# Editing a minibinder against a PadR family regulator

The target is a PadR family transcriptional regulator from Actinoplanes, or possibly one domain of it.

Target sequence: MLCVDTTQLLKGVLDLAVLAALRDEDGYGYDILRRLRAAGLQDVGDASVYGTLRRLFTGGFLNTYVVPSDEGPHRKYYALNAAGRAELDRNGKTWREFASTMNDLLGDRGIV

The starting minibinder, 89 residues long: SIEDMIRELLKSSDYTKEMVSDMLYDIIFELKKEGVSKETIEEFKKLIVKFMEEYGIDDDDDEEVSETIKRAFKELLRKFIEILEAENQ

Predicted structure:
Amino acid sequence: MLCVDTTQLLKGVLDLAVLAALRDEDGYGYDILRRLRAAGLQDVGDASVYGTLRRLFTGGFLNTYVVPSDEGPHRKYYALNAAGRAELDRNGKTWREFASTMNDLLGDRGIV
Amino acid sequence: SIEDMIRELLKSSDYTKEMVSDMLYDIIFELKKEGVSKETIEEFKKLIVKFMEEYGIDDDDDEEVSETIKRAFKELLRKFIEILEAENQ
């Protein structure tokens, strides 16, 4: 396969997808996974989503907060911060331009 | 379902201590939402506390887990599946 590192492509796509899943609502790890699968990303693994959330948090794109529970462990929620929203906007634009270019090259046949 | 989530976690191999902590506590929350019995939830909580204490796992530690901890985590997940399957009987 010529000049394609599918691992790097998948990693970049998952980062953008998680940022997008947090755009309108904060969420915890499993909640984010459910949003991604409902949007059509059926093959996304559980550990990949938790790892992506940690990476984005460490990178400064997410805030976390804890919701106290009277009878159980606290629940950690993730939220986009200002940097995360800027990253979503920038990478979203880049993705749309890339996807448009690829669709033009493919001729749009076979894309449903 | 939370049982499906647990089965998917068994297939993964890359964890930090923080991820393990987050996953275990998300499992408890989802079990409560799915209406799993209080007795079963308390059993899981006891198993989680024992596991976290035995292996020194804190919820803000991004250190990658050793192979020993990884194996123990997967054994804990398998036990969760066994208990959930028995509850469905």

The target's site combines a helical face, carrying Y30, D46, A47, Y50 and R54, with the strand residues K76 and Y78. Loops contribute Y28 and the stretch from E71 to R75. The binder meets this surface mainly with its first two helices.

All structures and binding changes described here are computed predictions, not laboratory observations. Each variant is compared with the template, the best binder design up to that point.

## L9→I + K70→L

Binder L9, in helix 1, rests against target D46, while K70, in helix 4, has no lasting target contact. Our model estimates that L9→I + K70→L boosts binding, and this variant becomes the template.

I9 only grazes D46, and L70 makes no steady contact. Elsewhere, binder I2 now meets target Y30, and binder Y15 hydrogen-bonds to D46, although binder E8 also nears that like charge. Helix 1 may have resettled, but neither edit can be credited alone.

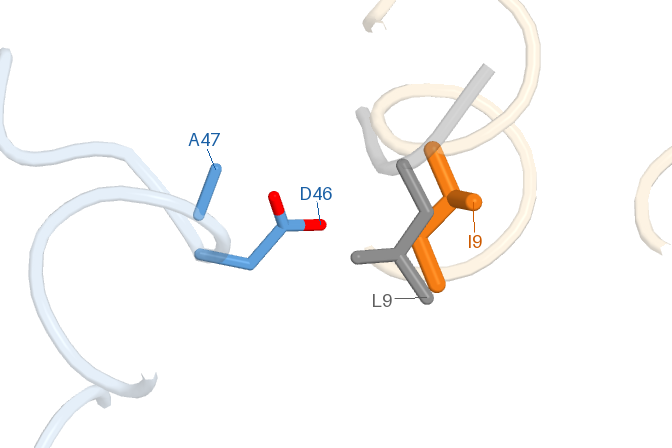
L9→I, with the old side chain in gray, the new one in orange, and target D46 and A47 in blue. Here and below, any dashes link polar atoms that lie close in one sampled model; the text follows the consensus of the predictions, so the two can differ.

## T16→V + E18→R

Binder T16, in a loop, brushes target R54, and E18, in helix 2, forms a salt bridge with target K76. Compared with the template, T16→V + E18→R produces far looser predicted binding.

No reliable bound arrangement emerges. Repulsion between the new arginine and target R54 and K76 is plausible, though the valine may contribute.

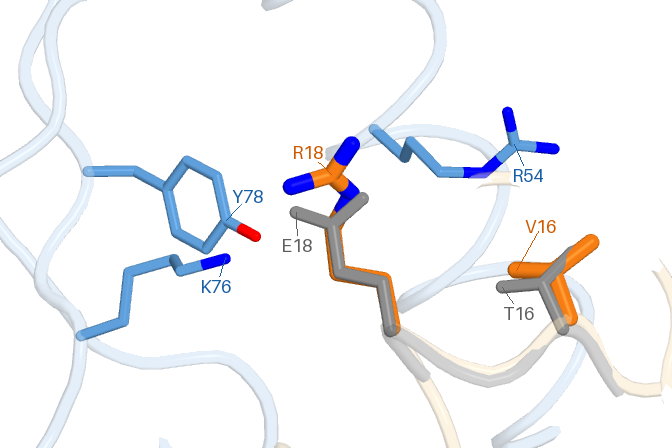
T16→V + E18→R laid onto the template's pose, near target R54, K76 and Y78.

## E8→Q + F29→R

Binder E8, in helix 1, pairs with target R37 and lies against G45 and the similarly charged D46. Binder F29, in helix 2, leans on target Y28 and R75. With E8→Q + F29→R, the binder is predicted to underperform the template by a wide margin.

The model cannot place it with confidence. The cause could be the forfeited salt bridge, a positive charge beside target R75, or both.

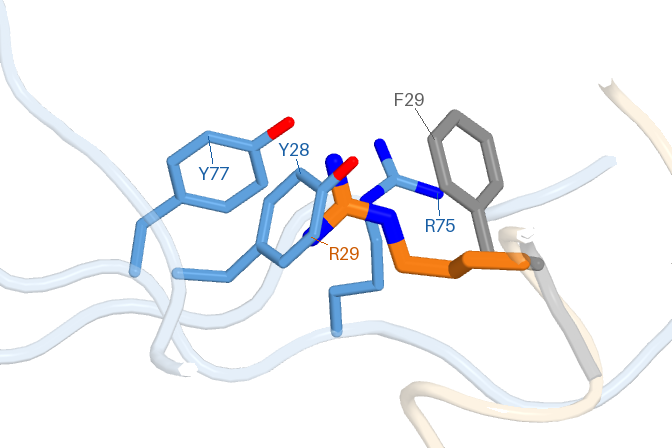
F29→R superimposed on the template's pose, with target Y28, R75 and Y77.

## I9→F + E18→L

Binder I9 scarcely reaches target D46, while binder E18 pairs with target K76. Our model estimates that I9→F + E18→L greatly diminishes binding.

The complex has no dependable geometry. Phenylalanine may crowd its surroundings, and leucine cannot form a salt bridge, but the two effects are not separable here.

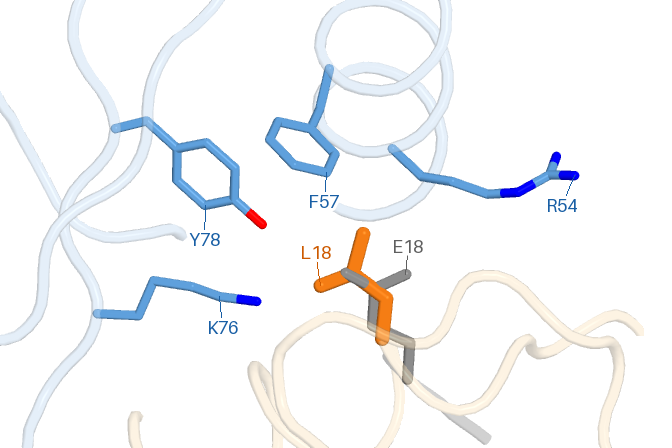
E18→L among target R54, F57, K76 and Y78.

## D22→E

Binder D22, in helix 2, lies against target Y50 and forms a salt bridge with K76. Relative to the template, D22→E produces roughly equivalent predicted binding, and the edit is not kept.

The longer acid still touches both residues but exchanges the salt bridge for packing and a hydrogen bond with target Y78. Gain and loss appear to cancel.

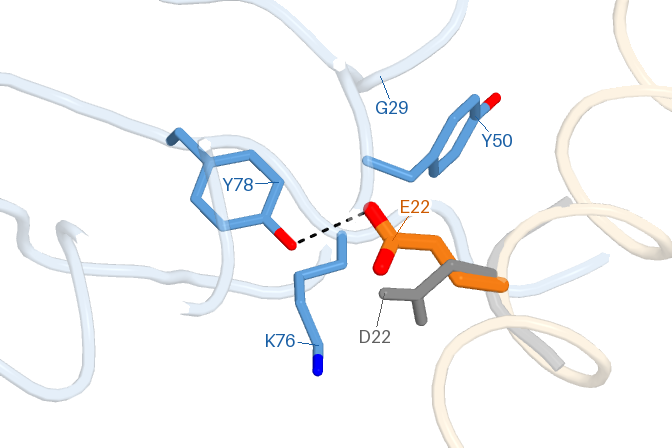
D22→E with target G29, Y50, K76 and Y78.

## I2→N

Binder I2, at the start of helix 1, sits against target Y30. Carrying I2→N, the binder is expected to underperform the template.

Asparagine finds no steady partner. Binder S1 loses its backbone hydrogen bond to Y30 and binder M5 leaves target Y50, while binder I9 settles against target D46. A nonpolar side chain here probably helps hold the end of the helix in place.

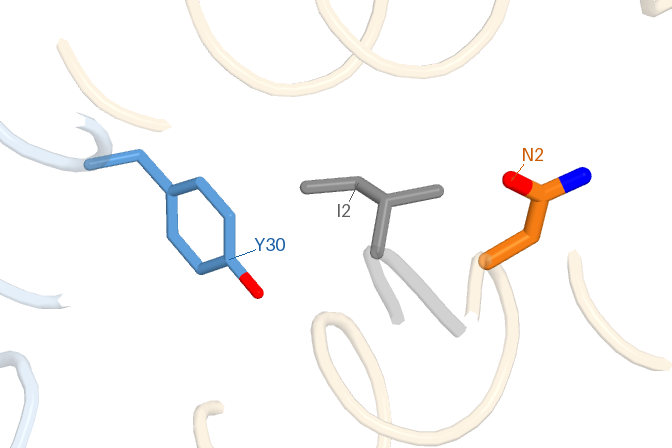
I2→N beside target Y30.

## I9→Q

Binder I9 makes only glancing contact with target D46. Our model estimates that I9→Q sharply diminishes binding.

No convincing bound structure results, which so faint a contact does little to explain. Position 9 may need an aliphatic side chain to support the binder's own fold.

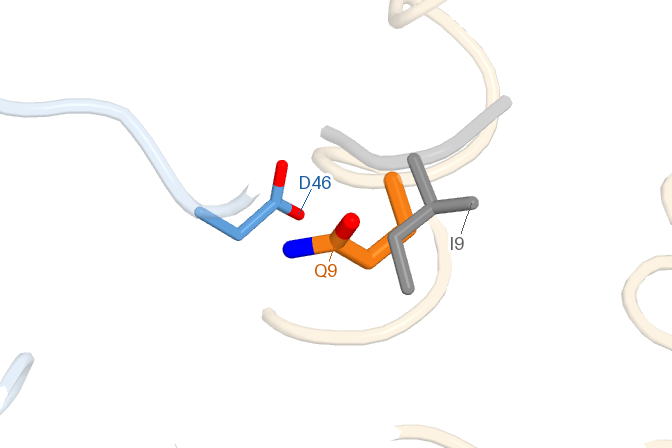
I9→Q laid onto the template's pose, next to target D46.

## M23→E + D26→S

In helix 2, binder M23 contacts target D46 and Y50. Binder D26 nestles among target Y28, Y30 and Y50, hydrogen-bonding to Y50 and to the backbone of G29 and Y30. Set against the template, M23→E + D26→S produces much looser modelled binding.

The binder's placement becomes uncertain. Glutamate would bring a negative charge beside target D46, and serine is probably too short to reproduce the aspartate's hydrogen bonds. Either could be responsible.

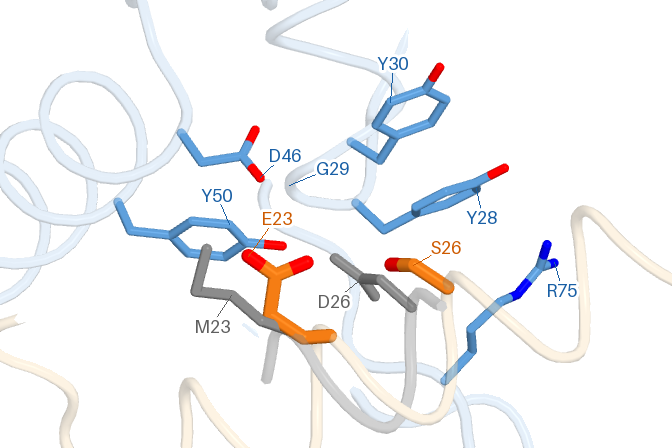
M23→E + D26→S with target Y28, G29, Y30, D46, Y50 and R75.

## K32→N

Binder K32, late in helix 2, holds target E71 through a salt bridge and a hydrogen bond to its backbone. With K32→N, the binder is predicted to perform like the template, which stays unchanged.

Asparagine retains the hydrogen bond and lies against E71, suggesting that the charge pair adds little.

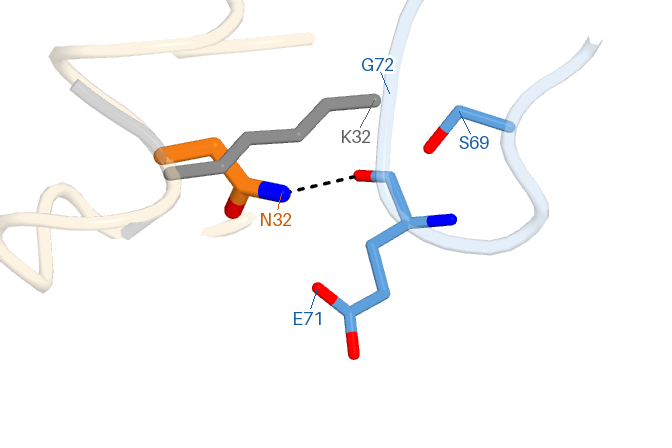
K32→N near target S69, E71 and G72.

## E18→S

Binder E18 forms a salt bridge with target K76. Our model estimates that E18→S boosts binding, and the edit joins the template.

Serine touches target R54 and hydrogen-bonds to it, while binder Y15 loses its hydrogen bond to target D46. A small polar group seems to fit well beside the arginine, and the old salt bridge may be dispensable because binder D22 also pairs with K76.

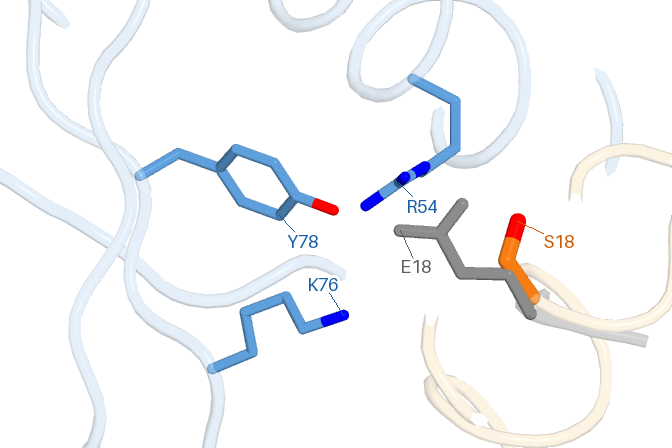
E18→S with target R54, K76 and Y78.

## D22→G

In the new template, binder D22 contacts target Y50, pairs with K76 and hydrogen-bonds to Y78. By comparison, D22→G produces far looser predicted binding.

The model finds no trustworthy docking arrangement. Glycine removes the side chain and can also destabilize a helix. Since glutamate is tolerated here, having an acidic side chain probably matters more than its exact length.

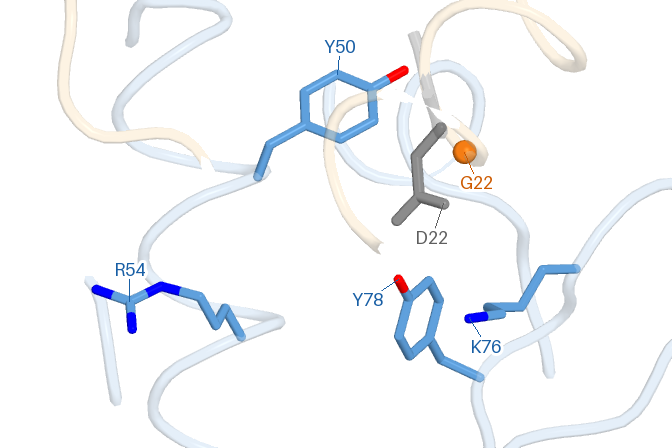
D22→G opposite target Y50, R54, K76 and Y78.

## F29→H

The ring of binder F29 lies against target Y28 and R75. Assessed with F29→H, the binder falls far short of the template in predicted binding.

Its bound position is unresolved. Histidine is aromatic but smaller and more polar, so this patch appears to prefer a broad nonpolar face, a reading consistent with the earlier variant containing F29→R.

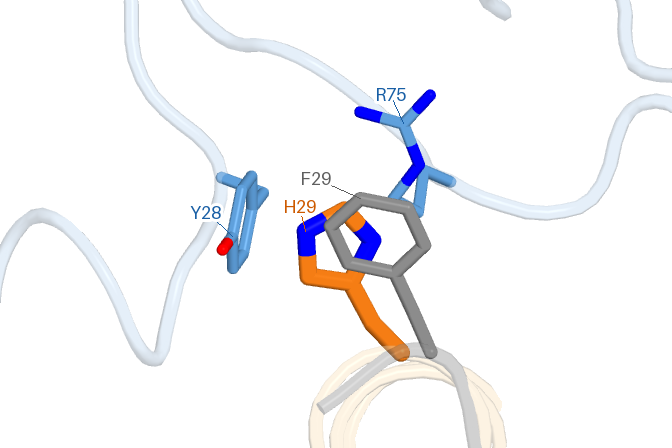
F29→H overlaid on the template's pose, with target Y28 and R75.

## D62→Y

Binder D62 reaches from a loop to form a salt bridge with target R54. Our model estimates that D62→Y strongly diminishes binding.

Tyrosine lies against target R54 and T58, but the charge pair is gone. Binder I2, M5 and S18 also lose their packing against target Y30, Y50 and R54, respectively. Added bulk seems a poor substitute for a complementary charge.

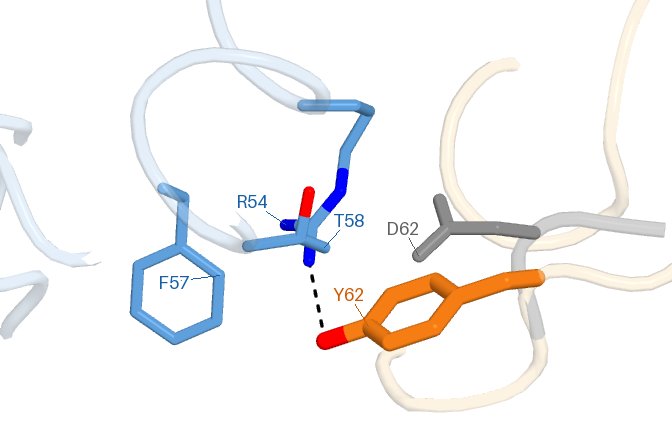
D62→Y beside target R54, F57 and T58.

## L31→M

Binder L31, in helix 2, has no persistent contact with the target. Compared with the template, L31→M produces looser computed binding.

Methionine makes no steady contact either, yet binder I2 and M5 disengage from target Y30 and Y50, respectively. The effect is presumably indirect, perhaps a change in internal packing that shifts helix 1.

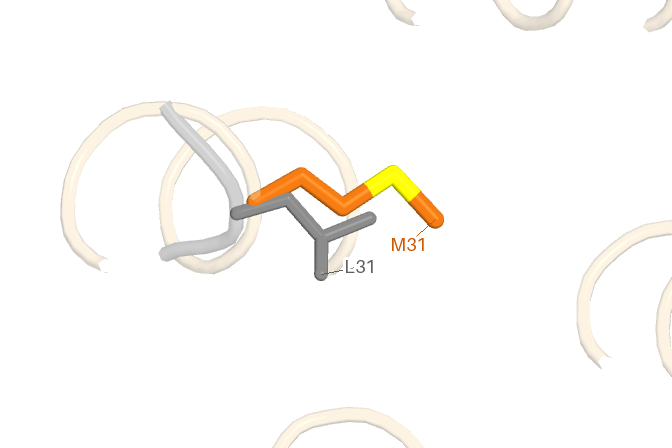
L31→M, with no target residue close enough to be drawn.

## M23→F + Y25→N

Binder M23 touches target D46 and Y50, and Y25, also in helix 2, rests on target H74. With M23→F + Y25→N, the binder is expected to underperform the template severely.

F23 keeps only the Y50 contact, N25 has no stable partner, and binder D26 loses its hydrogen bond to the backbone of target G29. The rigid ring may displace helix 2, or losing the tyrosine may loosen its hold on the target loop.

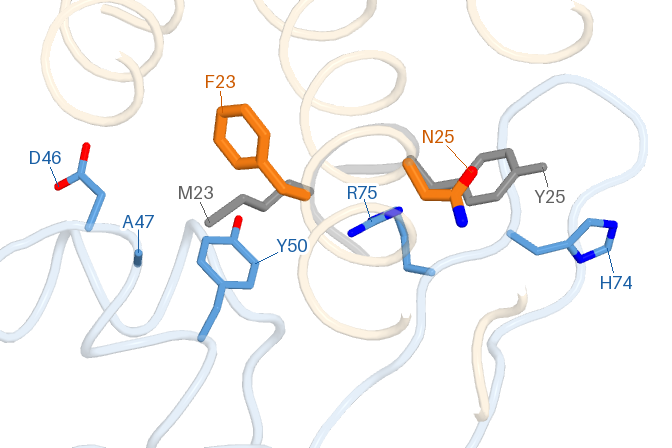
M23→F + Y25→N with target D46, A47, Y50, H74 and R75.

## M5→I

Binder M5, in helix 1, spans target Y30 and Y50. Our model estimates that M5→I greatly diminishes binding.

Isoleucine reaches only Y30, and binder D26 loses its hydrogen bond to that residue's backbone. The shorter, β-branched side chain apparently cannot bridge the two tyrosines.

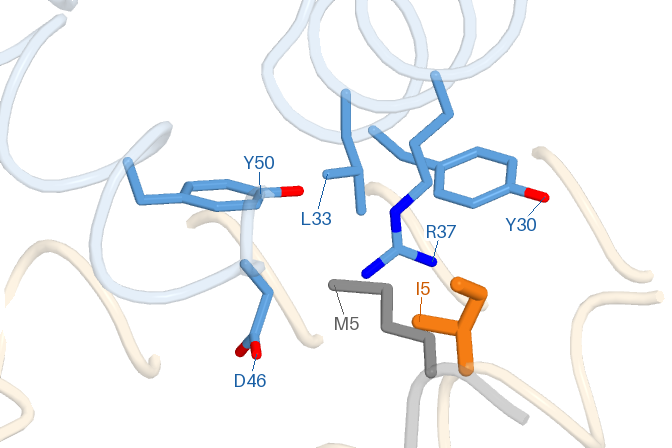
M5→I among target Y30, L33, R37, D46 and Y50.

## Y15→H

Binder Y15, in the loop between helices 1 and 2, covers target A47. Relative to the template, Y15→H produces much looser predicted binding.

No well-defined complex is obtained. The smaller, more polar ring may cover the alanine poorly, although that contact alone hardly explains so large an effect.

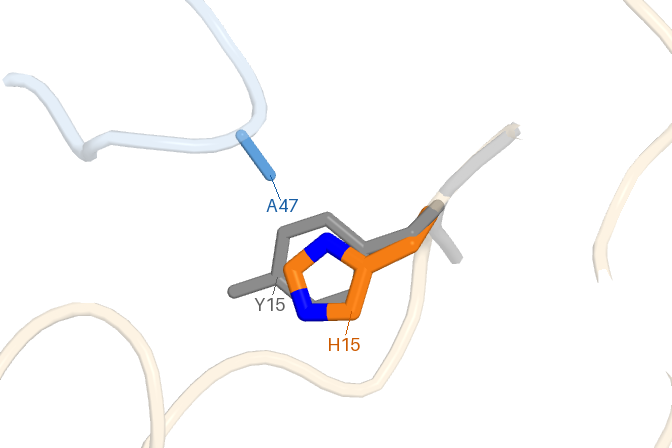
Y15→H laid onto the template's pose, beside target A47.

## M5→F

Binder M5 lies against the rings of target Y30 and Y50. Assessed with M5→F, the binder outperforms the template in predicted binding, and the edit is kept.

Phenylalanine retains both tyrosines and also reaches target L33 and D46. Binder Y15 regains its hydrogen bond to D46, while binder E30 no longer packs against target Y28. The broad ring probably fills a space that methionine fills only partly and isoleucine fails to span.

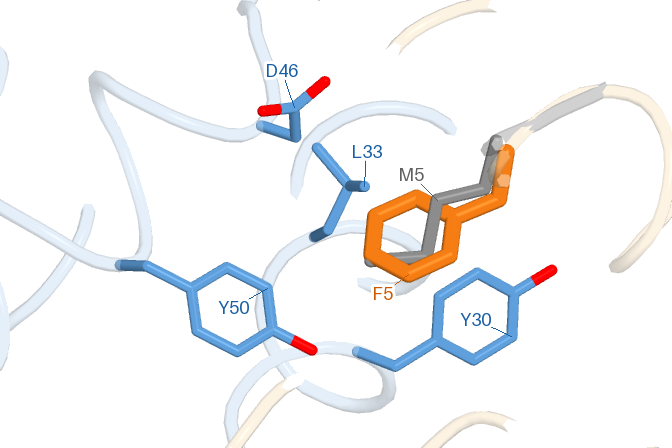
M5→F with target Y30, L33, D46 and Y50.

## The design with M5→F + L9→I + E18→S + K70→L

This last variant is the best overall, and its predicted binding is far better than that of the starting design. Its interface is modelled with confidence.

Final sequence: SIEDFIREILKSSDYTKSMVSDMLYDIIFELKKEGVSKETIEEFKKLIVKFMEEYGIDDDDDEEVSETILRAFKELLRKFIEILEAENQ

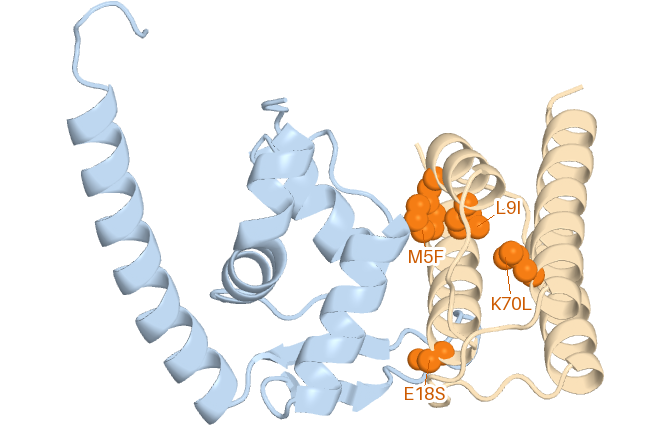
The whole final complex, with the target in pale blue, the binder in pale orange, and side chains that differ from the start as orange spheres.

## What this target wants from a binder

The predictions favor nonpolar cover for target Y28, Y30 and Y50. Binder I2 and F5 supply it from helix 1, and M19, M23 and F29 from helix 2. Phenylalanine does best among the residues tried at positions 5 and 29, and tyrosine is preferred to histidine at position 15, over target A47. Amid this packing, binder D26 hydrogen-bonds to the target backbone and Y50. It looks like an anchor, although no variant tests it alone.

Around target R54 and K76, the predictions favor acids at binder positions 22 and 62, accompanied in the final model by binder D60, and a small polar serine at position 18. Salt bridges appear unequal in value, since those made by binder E18 and K32 can be exchanged for other contacts without predicted loss.

The modelled results argue against polar replacements at binder positions 2, 9 and 29, a short branched side chain at 5, and removal of the acids at 22 and 62. They also favor keeping binder I9 and L31, which have little or no contact with the target but may position the residues that do.